The target is a putative quinol monooxygenase from an unclassified Pseudomonas, possibly one domain of the protein: MSNAVHLLATLHAHPGHGPTLEAALRQLVPASRAEAGCLQYELHQDRDTPERFYMLEIWRSAAALEHHRQTEHFLRFGREHGHLLANFKLTYHTPLA

The starting binder is an antibody Fv: VH: EVQLVESGGGLVQPGGSLRLSCAASGFTFSSSLIHWVRQAPGKGLEWVGLIAPEDGTAIYDPKFQDRATISADNSKNTAYLQMNSLRAEDTAVYYCARQSPSYSLYWGQGTLVTVSS VL: DIQMTQSPSSLSASVGDRVTITCRASRDVFTFLNWYQQKPGKAPKVLIYYGDNLAEGVPSRFSGSGSGTDYTLTISSLQPEDFATYYCLQDFEYPYTFGQGTKVEIK

The site is largely helical. It includes Ala62, Ala63, Leu65, Glu66, Arg69 and Gln70, followed by Phe74, Leu75 and Gly78. Strands contribute Val5, Phe88, Lys89, Leu90 and Tyr92, and loops add Asn3, Arg60 and Ser61. Binder residues are marked HC (heavy chain) or LC (light chain), unmarked residues belong to the target, and numbering is sequential along each chain. All structures and binding effects described here are model predictions, not experimental findings.

The starting design serves as the current lead until a mutant surpasses it. The first mutant combines HC S32R with LC Y96K. HC Ser32 has no steady contact with the target, while LC Tyr96, in CDR-L3, hydrogen bonds to Glu66 and Gln70. Should this pair be adopted, the target is predicted to be held more weakly. The complex cannot be modelled reliably. Losing the tyrosine's bonds is a plausible cause, but the two effects cannot be separated.

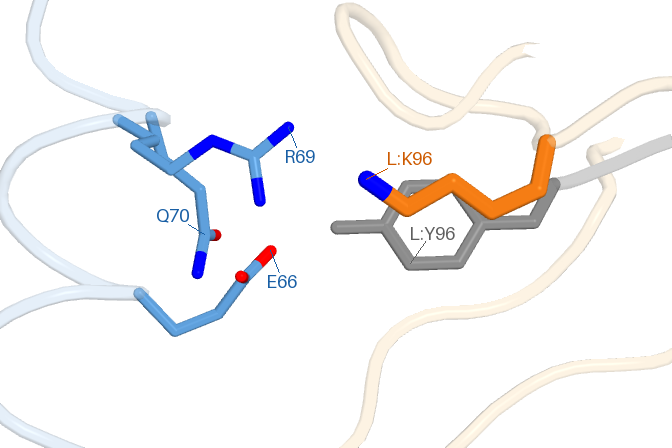
LC Y96K beside Glu66, Arg69 and Gln70, with the old side chain gray, the new one orange and target residues blue. These views use one predicted model apiece and draw its polar contacts as dashes; the text counts only contacts that most of the models share.

LC F32E replaces a CDR-L1 ring that lies against Arg69, Phe74 and Leu90. With this mutation, predicted binding comes out far weaker than for the current lead, and no dependable binding mode emerges. Although glutamate could in principle pair with Arg69, it probably cannot replace a broad aromatic face among mostly nonpolar neighbors.

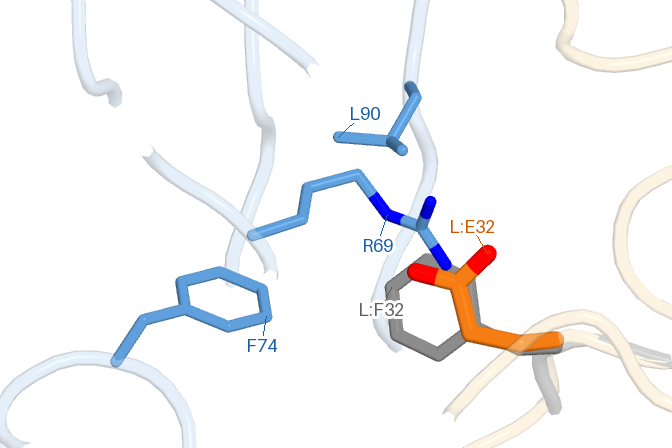
LC F32E, laid onto the earlier design's pose, with Arg69, Phe74 and Leu90.

The next mutant joins HC P101L and Y103V to LC F30Y and F32R. In CDR-H3, HC Pro101 grazes Val5, Leu65 and Tyr92, while HC Tyr103 rests on Leu65, Glu66 and Arg69 and hydrogen bonds to the latter two. LC Phe30 covers Gly78 and Gly82, and LC Phe32 sits as before. Carrying these mutations, the binder is expected to bind worse than the current lead. Its placement is uncertain. Removing the rings at HC 103 and LC 32 may be costly, though neither change is isolated.

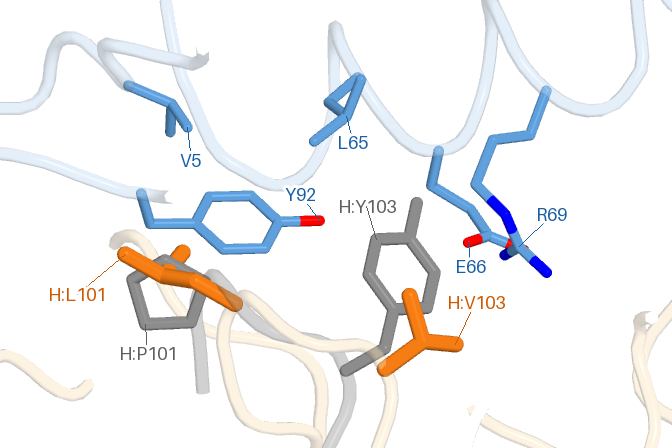
HC Y103V and P101L with Val5, Leu65, Glu66, Arg69 and Tyr92.

HC L33I alters a CDR-H1 leucine that touches Ala63 and Glu66. The mutation improves predicted binding, and this mutant becomes the current lead. Isoleucine keeps both partners and adds Ala62, while HC Gln99 gains a hydrogen bond to Glu66. Branching nearer the backbone seems to fit the flat surface left by the small alanines.

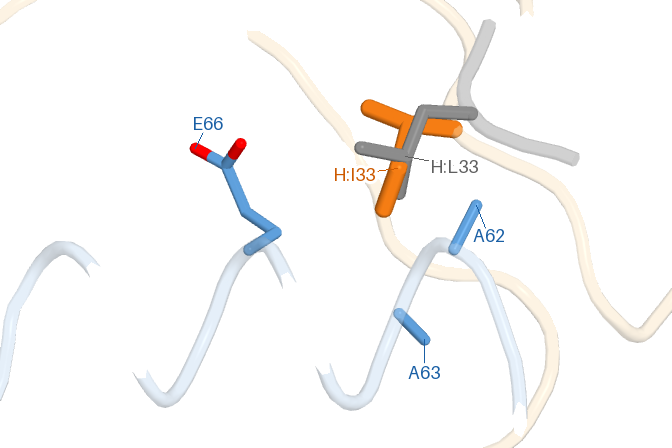
HC L33I against Ala62, Ala63 and Glu66.

LC T31I changes a CDR-L1 threonine that only brushes Phe88. With it, the binder is predicted to grip the target better, so the mutation is carried forward. Isoleucine packs against Phe88, presumably because hydrocarbon suits that ring better than a hydroxyl does. The gain comes even though HC Tyr103 loses its bond to Arg69 and LC Tyr50 leaves Lys89.

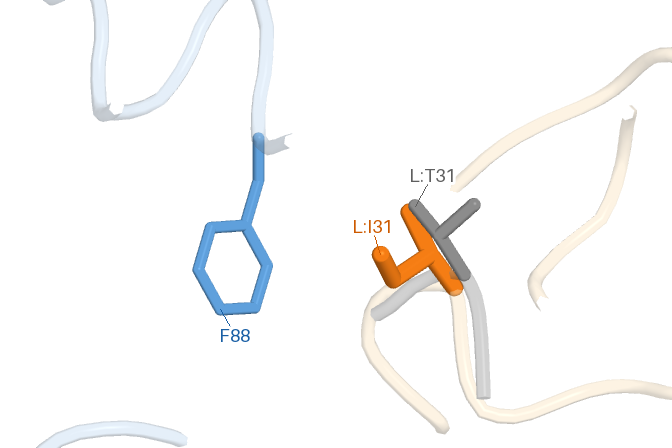
LC T31I next to Phe88.

LC D91T and Y96H both fall in CDR-L3. LC Asp91 holds Arg69 through a salt bridge and a backbone hydrogen bond, and LC Tyr96 bonds to Glu66 and Gln70. In the model, the pair appears to compromise binding severely. Threonine keeps only the backbone bond, and histidine makes no lasting contact. The backbone of LC Phe92 also releases Gln70, suggesting that the surrounding polar network loosens.

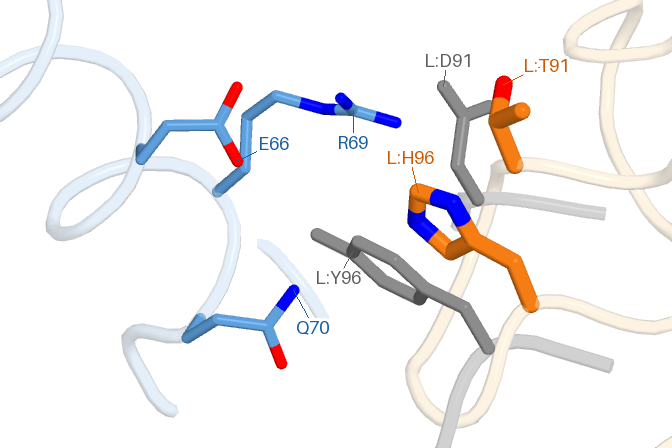
LC D91T and Y96H with Glu66, Arg69 and Gln70.

LC D91T alone tests the Arg69 partner separately. Should it be adopted, the target is expected to be held more weakly. The backbone bond survives and HC Tyr103 regains its bond to Arg69, but the salt bridge is gone, so the negative charge probably matters. The loss is smaller than in the double mutant, implying that LC Y96H adds a cost of its own there.

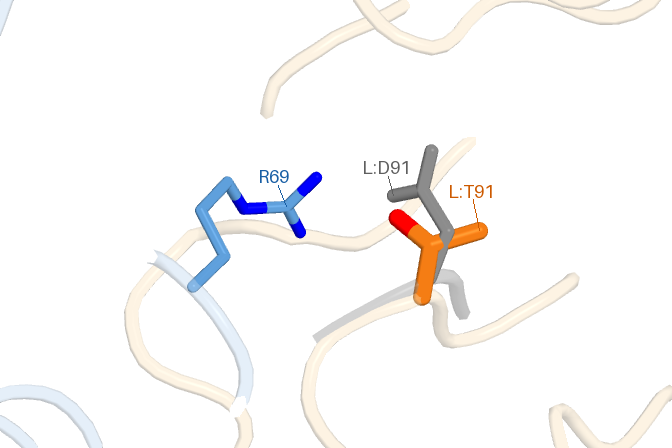
LC D91T beside Arg69.

LC F32G removes the ring that now contacts Arg69, Phe74 and Phe88. With this mutation, computed binding comes out weaker than for the current lead. Glycine holds no steady contact, and new packing between LC Phe30 and Phe74 does not compensate. Since both glycine and glutamate fare poorly here, the ring's nonpolar bulk is probably what counts.

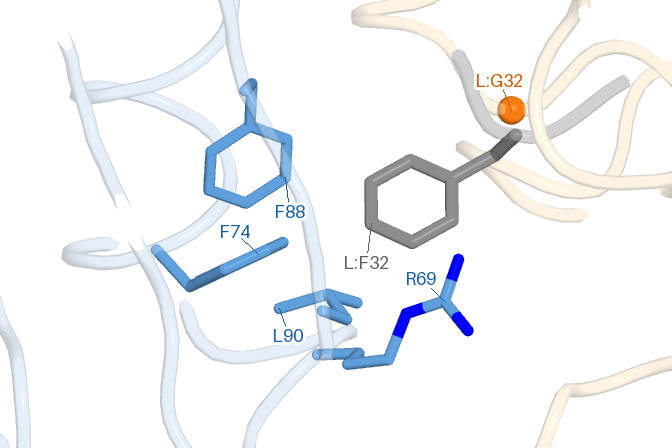
LC F32G with Arg69, Phe74, Phe88 and Leu90.

Another mutant combines HC I33R with LC F30W, E93W and Y96K. HC Ile33 lies on Ala62, Ala63 and Glu66, and LC Phe30 on Gly78 and Gly82. LC Glu93 forms a salt bridge with Arg79, and LC Tyr96 bonds to Glu66 and Gln70. Carrying this set, the binder is predicted to bind far worse than the current lead. No trustworthy complex results. Crowding and lost polar bonds are both possible, but no single mutation can be blamed.

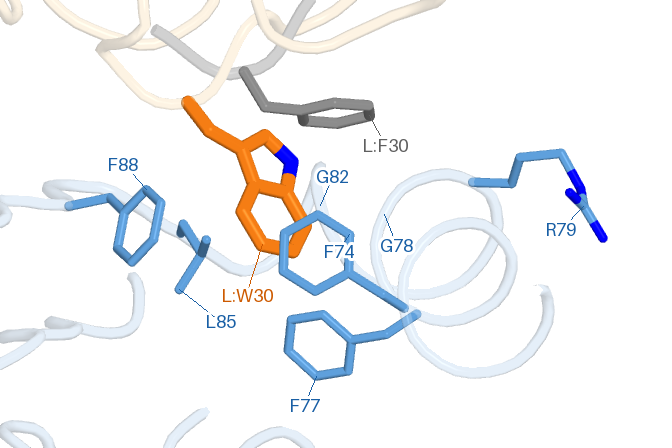
LC F30W near Phe74, Gly78, Arg79, Gly82 and Phe88.

HC S31D and LC Y94S act on separate parts of the site. HC Ser31 bonds to Asn3, while LC Tyr94 bonds to Glu66 and leans on Gln70. Together they have essentially no effect on predicted binding, and the current lead stays. Aspartate preserves the Asn3 bond, but serine scarcely reaches Gln70, and Glu66 loses its bonds to LC 94, HC Gln99 and HC Tyr103. New packing by HC Leu50, Ala52 and Ile59 along that helix may offset the losses.

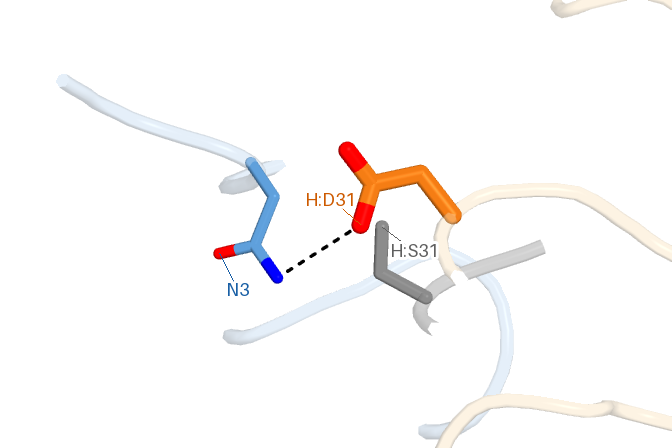
HC S31D beside Asn3.

HC I33L and P101S come next, with LC I31A and Y96W. HC Ile33 covers Ala62, Ala63 and Glu66, HC Pro101 grazes Tyr92, LC Ile31 meets Phe88, and LC Tyr96 bonds to Glu66 and Gln70. With these mutations, the binder is expected to grip the target far worse. The model finds no convincing arrangement. Giving up both beneficial isoleucines along with the tyrosine hydroxyl offers a likely, if unresolved, explanation.

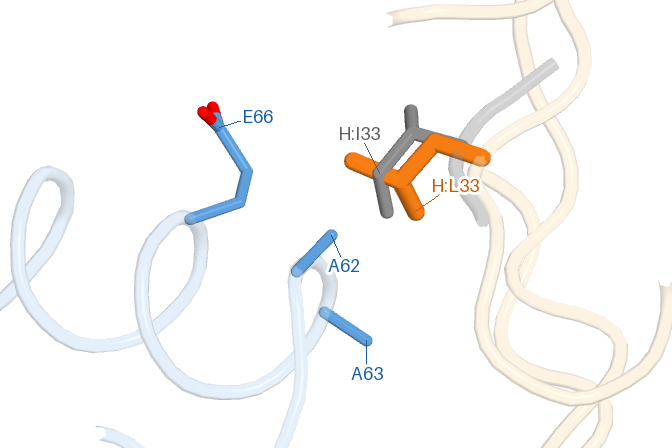
HC I33L with Ala62, Ala63 and Glu66.

HC T28F is combined with LC N53F, Y94R and Y96W. HC Thr28 skims Asn3, LC Asn53 in CDR-L2 bonds to Lys89, and both LC tyrosines engage Glu66 and Gln70. By prediction, the set appears to compromise binding. LC Phe53 packs on Lys89 in place of the bond, while HC Phe28 and LC Trp96 find no steady partner. LC Arg94 forms a salt bridge with Glu66 but also approaches Arg69, so repulsion may erode its benefit.

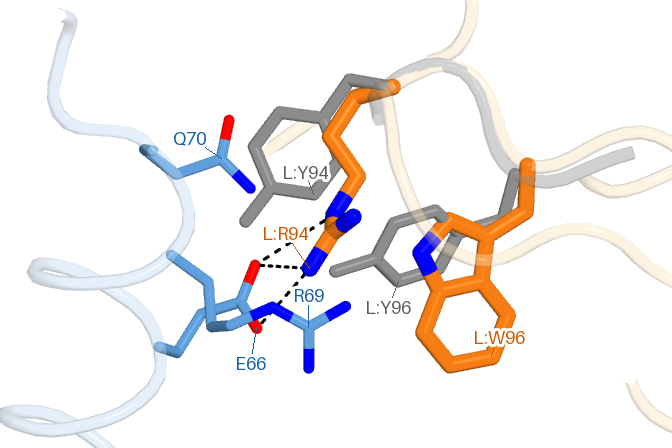
LC Y94R and Y96W with Glu66, Arg69 and Gln70.

HC Y103W enlarges a ring that rests on Leu65, Glu66 and Arg69 and hydrogen bonds to Glu66. Should it be adopted, the target is predicted to be held about equally tightly, so the tyrosine stays. Tryptophan retains a bond to Glu66 and extends to Ala62 and Tyr92. However, HC Ser102 leaves Tyr92 and LC Tyr96 loses Gln70, and the gains and losses seem to cancel.

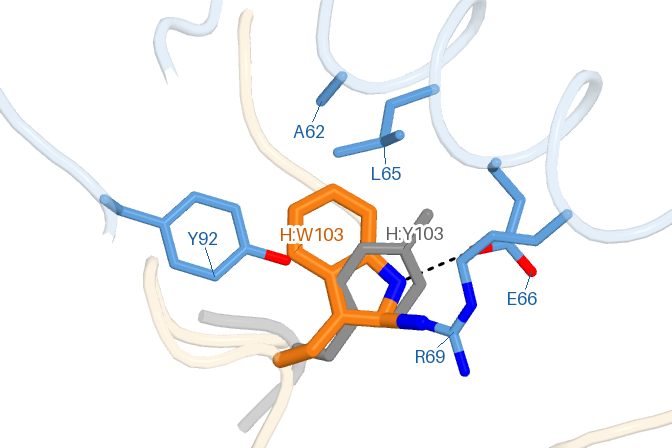
HC Y103W among Ala62, Leu65, Glu66, Arg69 and Tyr92.

HC T57K is paired with LC F30L. HC Thr57, in CDR-H2, has no steady contact, and LC Phe30 covers Gly78 and Gly82. With this pair, modelled binding comes out stronger than for the current lead, and both mutations are kept. Leucine contacts Gly78 and Phe88, while the lysine remains without a partner. LC Phe92 gains Phe74 and the backbone of LC Tyr94 bonds to Gln70, although LC Glu93 loses its salt bridge with Arg79. A better fit around Phe88 is plausible, but an indirect contribution from the lysine cannot be excluded.

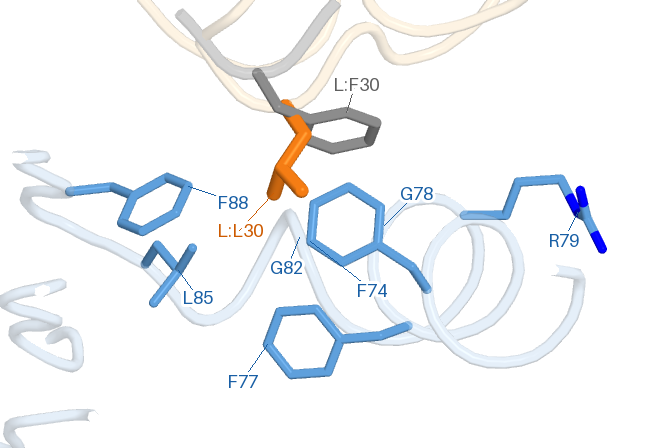
LC F30L near Phe74, Gly78, Arg79, Gly82 and Phe88.

LC Y96R, made alone, replaces the tyrosine bonded to Glu66 and Gln70. Carrying it, the binder is predicted to bind far worse than the current lead. Arginine forms a salt bridge with Glu66 but makes no bond to Gln70. Charge complementarity seems a poor substitute for a rigid ring whose hydroxyl reaches both residues, consistent with the setbacks of mutants containing lysine, histidine or tryptophan here.

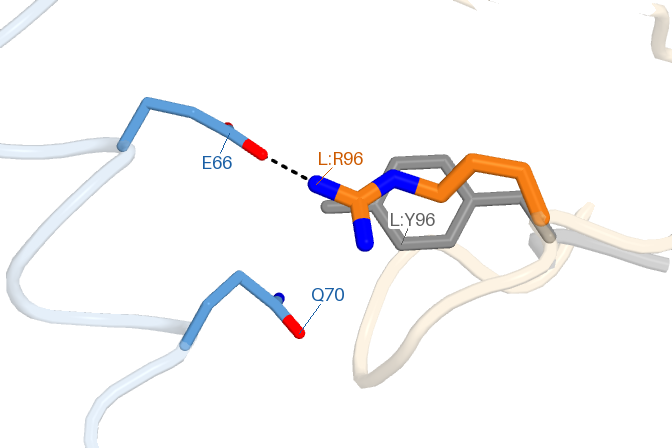
LC Y96R with Glu66 and Gln70.

HC S31D, P101E and L105A are combined with LC F92Y. HC Ser31 now simply touches Asn3, HC Pro101 grazes Tyr92, and HC Leu105 has no steady contact. LC Phe92 packs on Phe74, Leu75 and Gly78, with its backbone bonded to Gln70. The combination improves predicted binding and becomes the current lead. HC Asp31 bonds to Asn3, HC Glu101 packs against Val5 and the target's Tyr92, and HC Ala105 stays out of contact. LC Tyr92 keeps Gln70 and Leu75 and adds a hydrogen bond to the Leu75 backbone, while LC Ile31 reaches Leu90. These gains apparently outweigh the contacts HC Tyr103 loses with Leu65, Glu66 and Arg69, but credit belongs to the whole set.

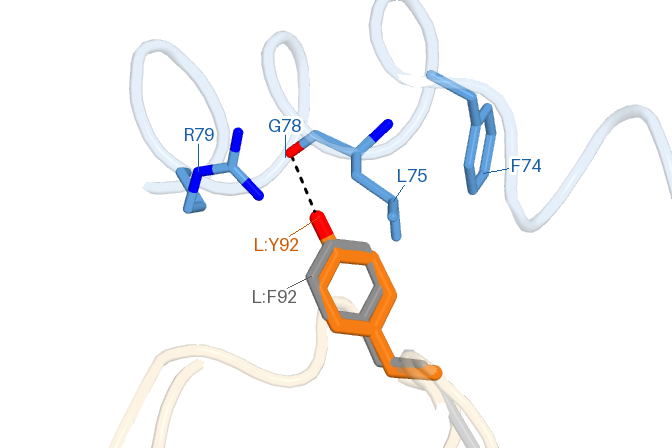
LC F92Y with Phe74, Leu75, Gly78 and Arg79.

LC E93D shortens a CDR-L3 side chain that lies against Leu75. With it, the binder is expected to grip the target worse, so glutamate is retained. Aspartate still touches Leu75, and HC Ile33 replaces HC Ala52 against Ala63. These contacts do not explain the decline.

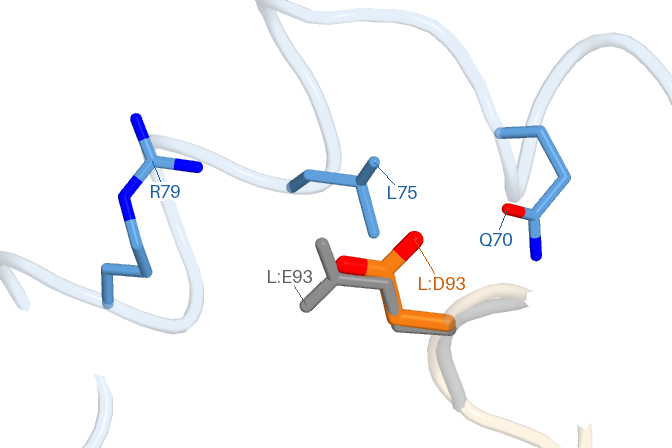
LC E93D near Gln70, Leu75 and Arg79.

The best design overall carries HC S31D, L33I, T57K, P101E and L105A, with LC F30L, T31I and F92Y. Its interface is modelled with confidence, and it is predicted to bind far better than the starting design.

Its sequence is: VH: EVQLVESGGGLVQPGGSLRLSCAASGFTFSDSIIHWVRQAPGKGLEWVGLIAPEDGKAIYDPKFQDRATISADNSKNTAYLQMNSLRAEDTAVYYCARQSESYSAYWGQGTLVTVSS VL: DIQMTQSPSSLSASVGDRVTITCRASRDVLIFLNWYQQKPGKAPKVLIYYGDNLAEGVPSRFSGSGSGTDYTLTISSLQPEDFATYYCLQDYEYPYTFGQGTKVEIK

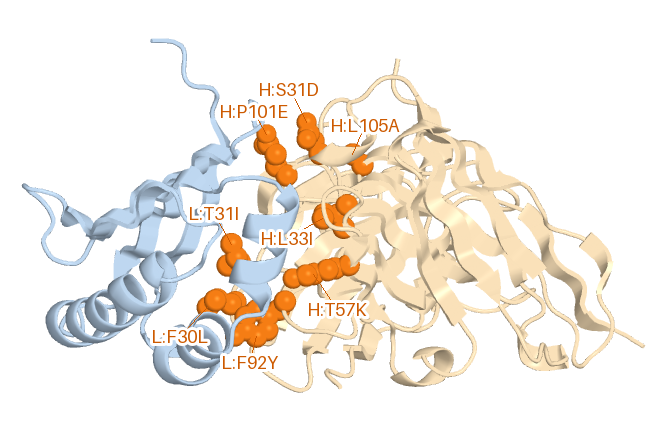
The final complex, with the target pale blue, the binder pale orange and side chains that differ from the start as orange spheres.

For this target, the predictions favor a precise polar center beside a well-covered nonpolar patch. At the center, Glu66 and Gln70 are best served by tyrosine at LC 96, and Arg69 by aspartate at LC 91. The patch formed by Phe74, Phe88 and Leu90 favors phenylalanine at LC 32 and isoleucine at LC 31, while isoleucine at HC 33 suits the helix around Ala63. Leucine at LC 30, tyrosine at LC 92, aspartate at HC 31 and glutamate at HC 101 have support only in combination. HC 103 accepts either tyrosine or tryptophan. The predictions argue against stripping or charging LC 32, neutralizing LC 91, shortening LC Glu93, and trading LC Tyr96 for a basic residue merely because Glu66 is near.